Designing a minibinder for a bacterial HTH arsR-type domain-containing protein

The target is a bacterial HTH arsR-type domain-containing protein.

Target sequence: MDEKYIDALKALSEPNRLKLFWLFLHVDECIAVAEAMDIIGDTQYNVSRNLKMLYRAGLLNHQKQGKWVFYTLKEQGAPHCKALVDSVRFLPKDDFKDVTKRCLQRLSLRVDGQCVVGADSEIWQQKLNE

Starting minibinder: SSLFRRVLARLARERGASPEVERLVDSLAERVADAYFEFLDSDEADFLDELLDIFDEDAEDNEDLRKLLEEAFYVFRDSFREAKRLAQ

Co-folded model of the target and the binder:
Amino acid sequence: MDEKYIDALKALSEPNRLKLFWLFLHVDECIAVAEAMDIIGDTQYNVSRNLKMLYRAGLLNHQKQGKWVFYTLKEQGAPHCKALVDSVRFLPKDDFKDVTKRCLQRLSLRVDGQCVVGADSEIWQQKLNE
Amino acid sequence: SSLFRRVLARLARERGASPEVERLVDSLAERVADAYFEFLDSDEADFLDELLDIFDEDAEDNEDLRKLLEEAFYVFRDSFREAKRLAQ
Repeated sequence: MDEKYIDALKALSEPNRLKLFWLFLHVDECIAVAEAMDIIGDTQYNVSRNLKMLYRAGLLNHQKQGKWVFYTLKEQGAPHCKALVDSVRFLPKDDFKDVTKRCLQRLSLRVDGQCVVGADSEIWQQKLNE
Repeated sequence: SSLFRRVLARLARERGASPEVERLVDSLAERVADAYFEFLDSDEADFLDELLDIFDEDAEDNEDLRKLLEEAFYVFRDSFREAKRLAQ
């Protein structure tokens, strides 16, 4: 039994982890931990743990860029892993409209493609009120 | 190590932790202290990444332990931030 495949099933079985992974599949952007906190509306501990679980399951890569930890989608090679990823990719977009909107709003705060705004900033609060 | 043990022991007491959790306090405190001082010269992201590894090793199937460790996470994060600030 492929332990990574079992880890991926476990990682995707929680709603906020599923939302995060769905976003990586549809938004095609790297996402910083601070950004994911604002997008999901959850604490640093929960978001960091959830992203790391997706990383350890082989679904995401990460890298540090200055003070920012970014996560990105990891391409799958094995057919059974691709099929698992497809099962998430084809979930109805209507179920993710609100989190997609928040994601696009949050990523719009980047300057020259770079993350400059920390979690729960005044700038983010202003963006939410627009 | 004395600070880390005191924090974990206090949180365990406040939550009425099982004997299993109480037995973990010393080993967790030692590992957290090692990470804290190892990464003090780098940055918070590196420390918190290691802290999650330390905590996830024991917490995945134990909800009471996970809640204790979430509180500990913020105590240790805030302590690390203050230590970095004072080292400026």

All structures and binding outcomes here are computed predictions, not laboratory measurements.

What happens when the binder takes both D46L and F73D? D46 forms a salt bridge with target K64, and F73 rests against target Q44 and Y45.

Prediction: The pair is predicted to diminish binding sharply, and no reliable bound arrangement emerges. Losing the salt bridge or putting a charge against an aromatic ring could each be responsible. The starting design remains the running best.

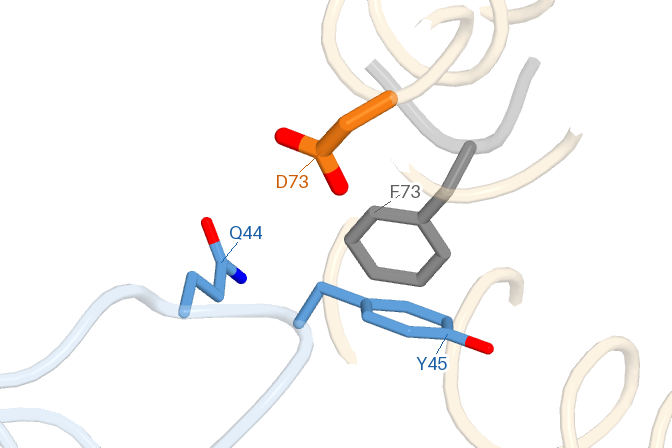
F73D is overlaid on the earlier pose, with the old side chain gray, the new one orange and target residues Q44 and Y45 blue. Only one of the repeated predictions is pictured each time, with dashes for its possible hydrogen bonds; only those that persist from model to model count as bonds in the text.

What about F73H alone, which sets a different ring against target Q44 and Y45?

Prediction: This variant is predicted to bind far worse. Histidine keeps the contact with Y45 but not Q44, so the smaller, more polar ring probably covers this patch poorly.

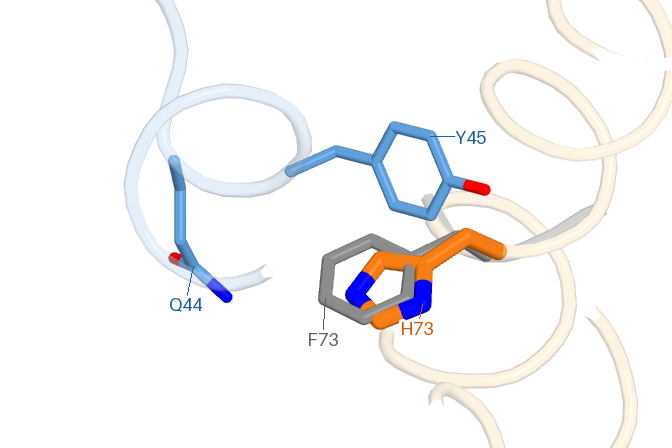
F73H appears beside target Q44 and Y45.

How do R66Q and E70N fare together? Binder R66 sits near another positive charge, target R49, while E70 lies against target Y45.

Prediction: The swaps are predicted to boost binding, and both enter the running best. Q66 hydrogen-bonds to target Y45 and leans on R49, while N70 hydrogen-bonds to target T43 and touches Y45. Binder F55 also meets Y45. Reduced repulsion and new hydrogen bonds may both help, though neither swap is isolated.

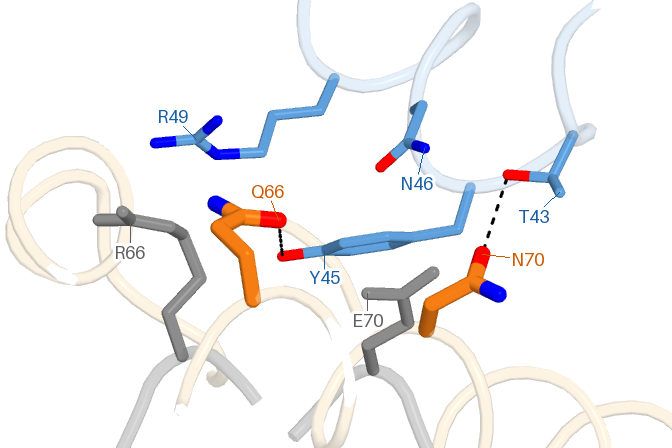
R66Q and E70N are shown with target T43, Y45, N46 and R49.

What does D49H do? In the binder's third helix, D49 holds target K52 through a salt bridge, a backbone hydrogen bond and packing.

Prediction: Binding is predicted to diminish greatly. Histidine only grazes target K52 and H62, and binder L52 and F55 lose contact with target R49 and Y45, respectively. The charge pair likely anchors this helix.

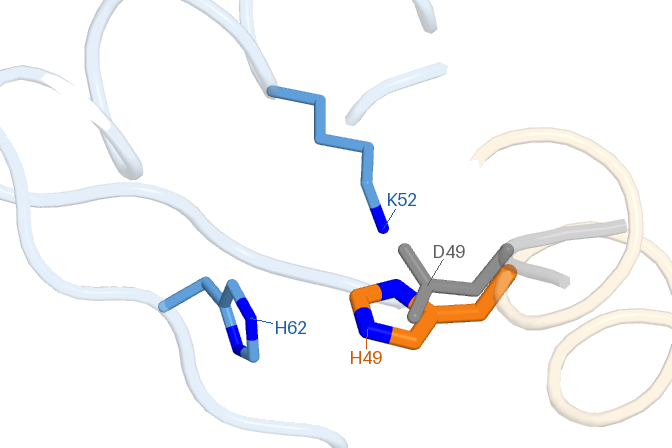
D49H is drawn with target K52 and H62.

How about N70L? Binder N70 lies against target T43 and Y45, hydrogen-bonding to the threonine.

Prediction: The variant is predicted to bind much worse. Leucine keeps only the Y45 contact, while binder F55 and Q66 lose their holds on the target. Though similar in size, leucine lacks the amide that seems to position this region.

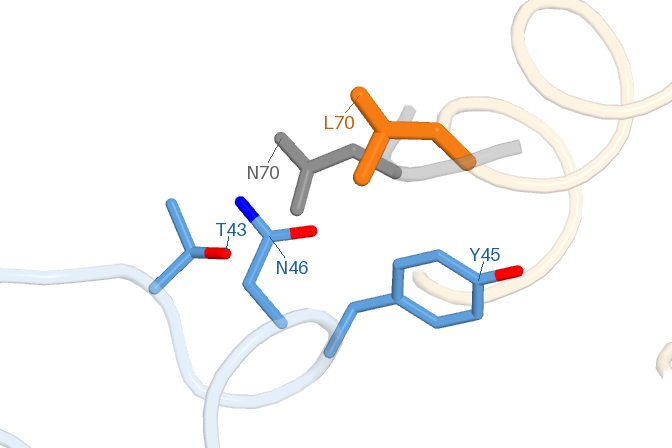
N70L appears with target T43, Y45 and N46.

What if D49E is combined with L52D? Binder D49 pairs with target K52, and L52 nestles among target Y45, S48, R49 and K52.

Prediction: Together they are predicted to diminish binding severely, leaving no dependable pose. Aspartate may be a poor substitute for leucine's nonpolar bulk, even near positive charges, but the longer acid at 49 could also contribute.

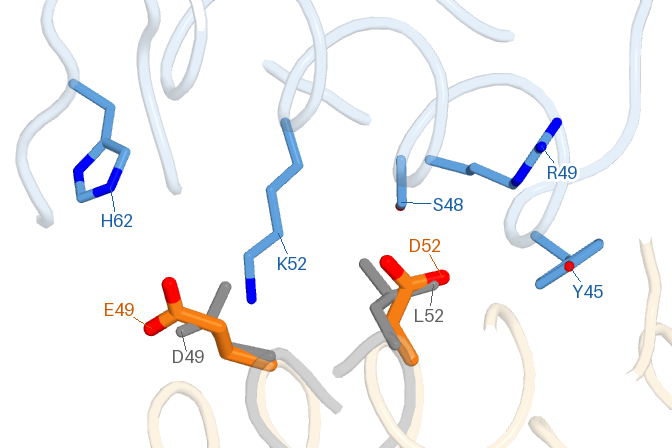
D49E and L52D are overlaid on the earlier pose near target Y45, S48, R49 and K52.

What comes of F55K, in a binder loop where the phenylalanine touches target Y45?

Prediction: This variant is predicted to bind far worse, and its placement is uncertain. A flexible, charged lysine presumably cannot replace the contact between two rings.

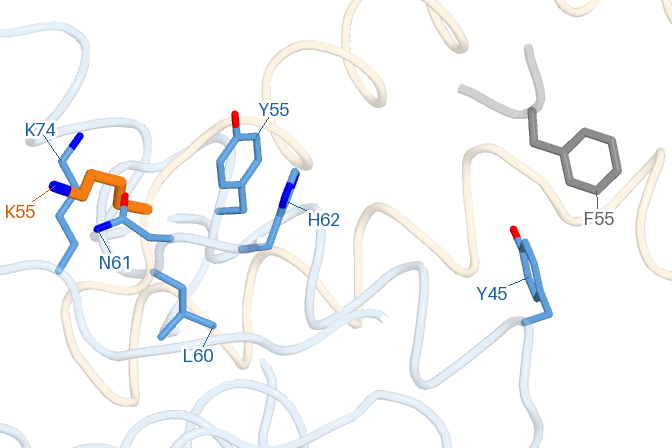
F55K is overlaid on the earlier pose, with target residues including Y45, Y55 and H62.

How does Q66T play out? Binder Q66 hydrogen-bonds to target Y45 and rests on R49.

Prediction: The swap is predicted to diminish binding substantially. Threonine only brushes those two residues, suggesting that a polar group here also needs reach.

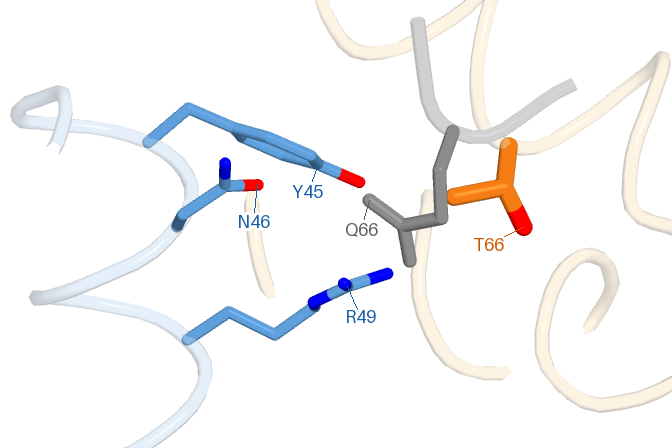
Q66T is shown near target Y45, N46 and R49.

And L48R, where the binder's leucine makes only faint contact with target Q44?

Prediction: It is predicted to bind much worse, without a trustworthy pose. That faint contact explains little, though leucine may help support the binder's own fold.

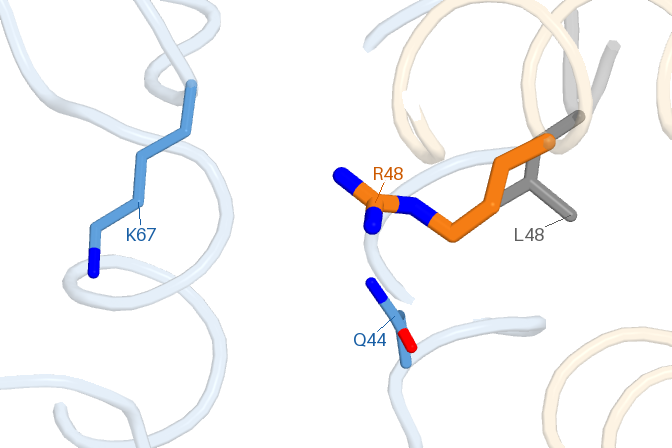
L48R appears with target Q44 and K67.

What does Q66V do in place of the glutamine that reaches target Y45 and R49?

Prediction: Valine is predicted to diminish binding. It merely skims target Y45, N46 and R49. Like threonine, it is short and branched, and probably cannot span the gap.

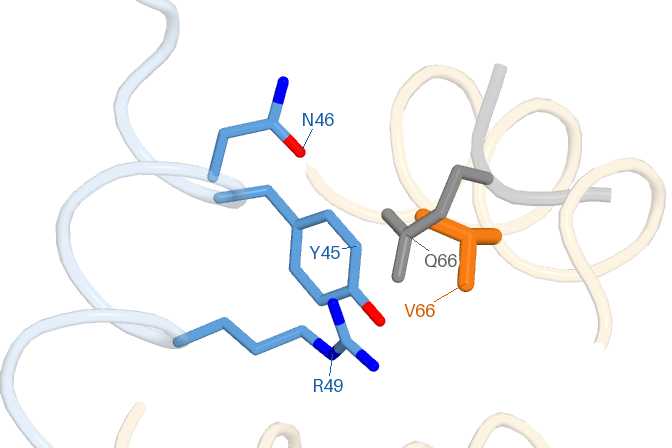
Q66V is drawn beside target Y45, N46 and R49.

What about R77P, in the binder's fourth helix, where arginine hydrogen-bonds to target Q44?

Prediction: The variant is predicted to bind far worse and finds no convincing placement. Proline cannot donate that hydrogen bond and likely distorts the helix as well.

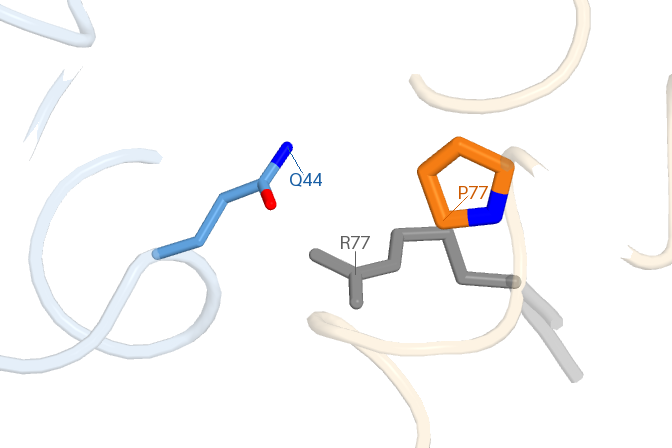
R77P is overlaid on the earlier pose beside target Q44.

How does E60W fare? This binder loop glutamate forms a salt bridge with target R17.

Prediction: Binding is predicted to diminish. W60 makes a backbone hydrogen bond with target R49 and touches M53, and binder Q66 gains a hydrogen bond to R49. These additions apparently do not repay the lost charge pair.

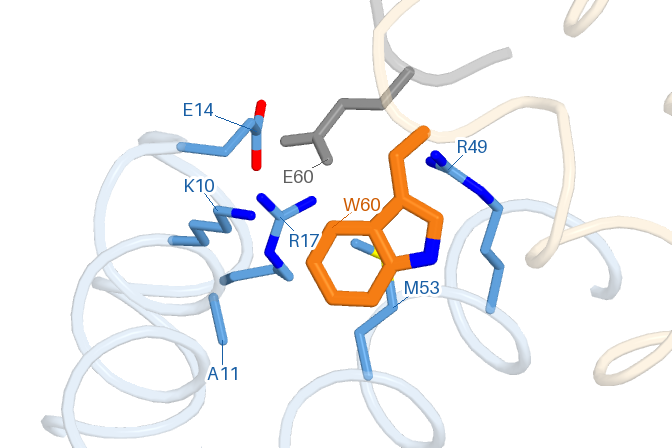
E60W is shown with target residues including E14, R17, R49 and M53.

What happens with F73Y, which adds a hydroxyl to the binder ring facing target Q44 and Y45?

Prediction: This variant is predicted to bind worse. Tyrosine touches the same residues, so the contacts offer no explanation, though partly burying the hydroxyl may carry a cost.

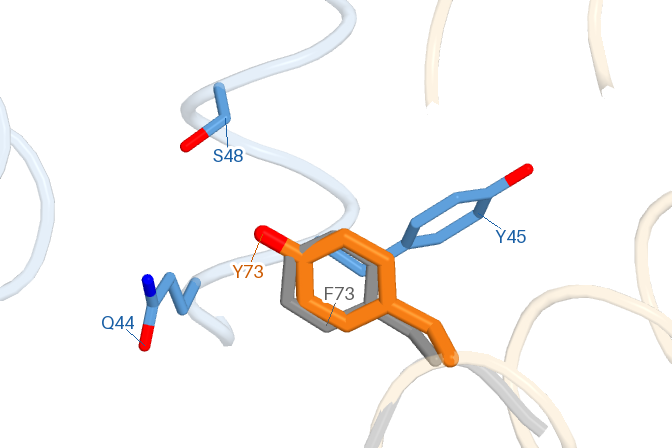
F73Y appears with target Q44, Y45 and S48.

What about A45P, early in the binder's third helix, where alanine only brushes target K64 and V69?

Prediction: The swap is predicted to boost binding and joins the running best. Proline sits firmly against both residues. Its ring plausibly fills spare room, and helices generally tolerate proline near their start.

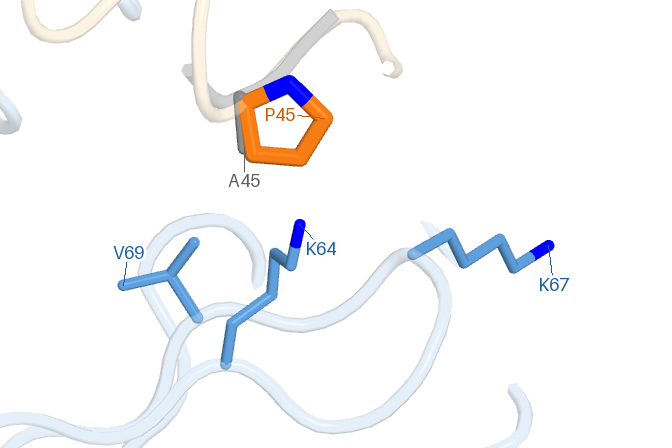
A45P is drawn with target K64, K67 and V69.

What does L24H do in the binder's second helix, where leucine has no consistent contact with the target?

Prediction: It is predicted to diminish binding. Histidine makes no lasting contact either, yet binder Q66 stops resting on target Y45 and R49. An indirect effect through the binder's fold is possible.

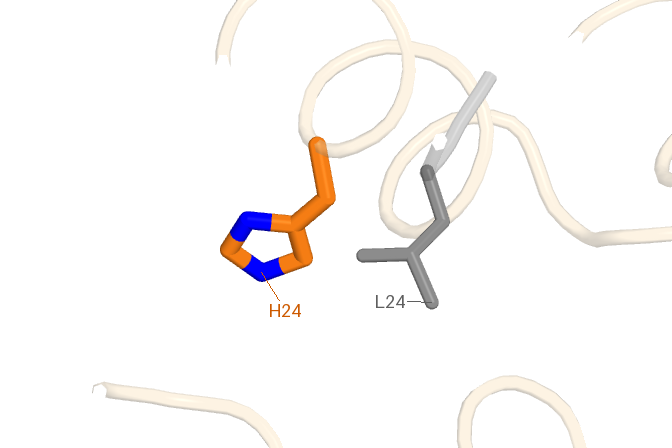
L24H is shown with the old binder overlaid on the new pose and no target residue close enough to draw.

How about E71A, at a position in the binder's fourth helix with no regular target partner?

Prediction: The variant is predicted to bind much worse, with no reliable pose. Interface contacts do not account for this.

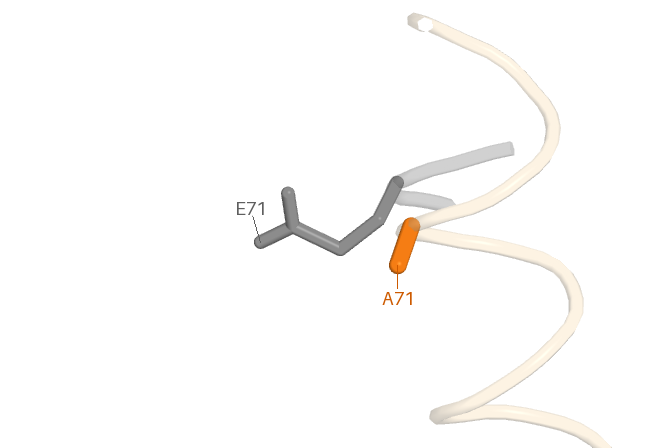
E71A is shown with no target residue near enough to draw.

What comes of F73I, which puts a branched hydrocarbon where the binder's ring meets target Q44 and Y45?

Prediction: Isoleucine is predicted to diminish binding sharply, leaving the pose uncertain. Alongside histidine and tyrosine, this suggests that the site prefers a side chain that is both flat and nonpolar.

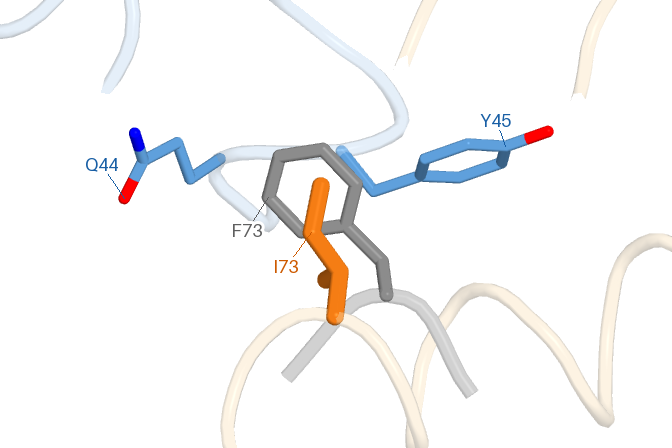
F73I appears beside target Q44 and Y45.

How does Y74D play out? Binder Y74 lies against target T43 and Q44 and hydrogen-bonds to the Q44 backbone.

Prediction: This variant is predicted to bind better and becomes the running best. D74 has no lasting target contact, but binder E60 now touches target E14, and N70 hydrogen-bonds to target N46. Meanwhile, binder D43 lets go of target K64, and Q66 loses its hydrogen bond to Y45. Removing the bulky ring may let the binder settle differently, although the contacts leave the cause unclear.

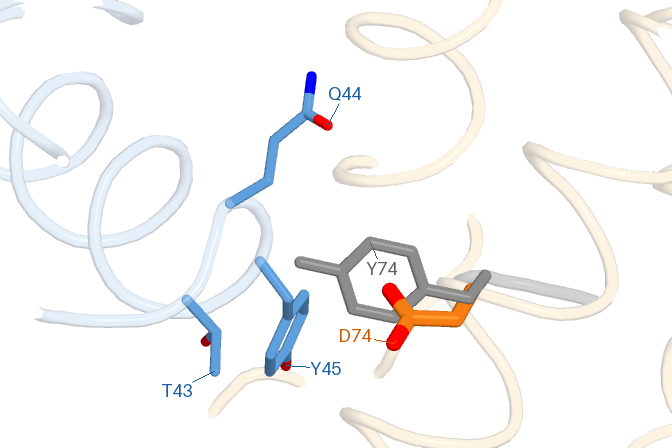
Y74D is drawn with target T43, Q44 and Y45.

What does P19E do, in the binder's second helix, where proline has no persistent target contact?

Prediction: The swap is predicted to diminish binding. E19 also lacks a steady partner, but binder E60 loses target E14, R17 and R49. That loss may outweigh the gains: salt bridges from binder D43 and D56 to target K64 and R56, and Q66's restored hydrogen bond to target Y45. Why this distant swap shifts the contacts is unclear.

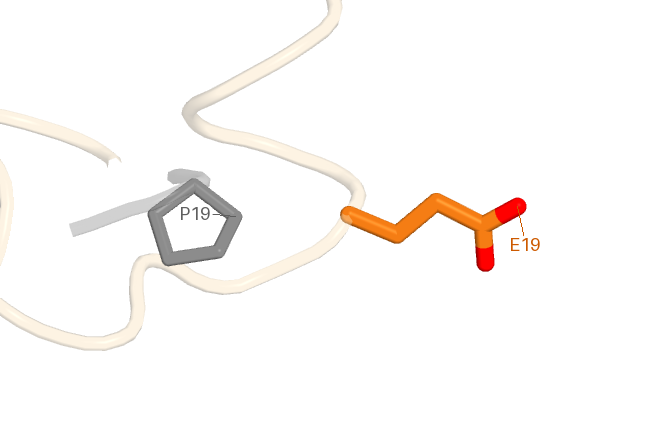
P19E is shown with the old binder overlaid on the new pose and no target residue within drawing range.

The best design overall carries A45P, R66Q, E70N and Y74D, and is predicted to bind far better than the start.

Final sequence: SSLFRRVLARLARERGASPEVERLVDSLAERVADAYFEFLDSDEPDFLDELLDIFDEDAEDNEDLQKLLNEAFDVFRDSFREAKRLAQ

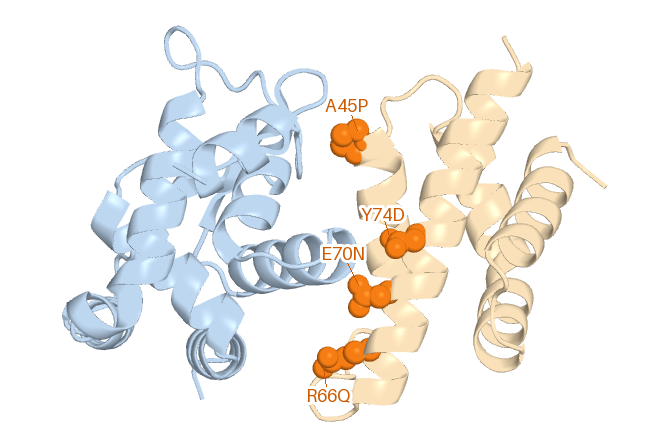
The final complex shows the target in pale blue, the binder in pale orange and side chains changed from the start as orange spheres.

The predictions favor a binder that surrounds target Y45 with nonpolar side chains: L52, F55, L69 and F73, with phenylalanine preferred over every alternative tried at 73. Beside that patch, they favor hydrogen bonds from binder N70 to target T43 and N46, and from binder R77 to target Q44. Acids should face the target's positive charges, with binder D46 at K64, D49 and D53 at K52, and E60 at R17 and R49.

They also favor proline at binder position 45, against target K67 and V69, glutamine over short branched residues at 66, and aspartate over tyrosine at 74. They disfavor charges in the nonpolar patch, removing the acids at 49 and 60, and proline at 77. Even binder positions with little or no target contact, such as 19, 24, 48 and 71, should not be assumed free to change.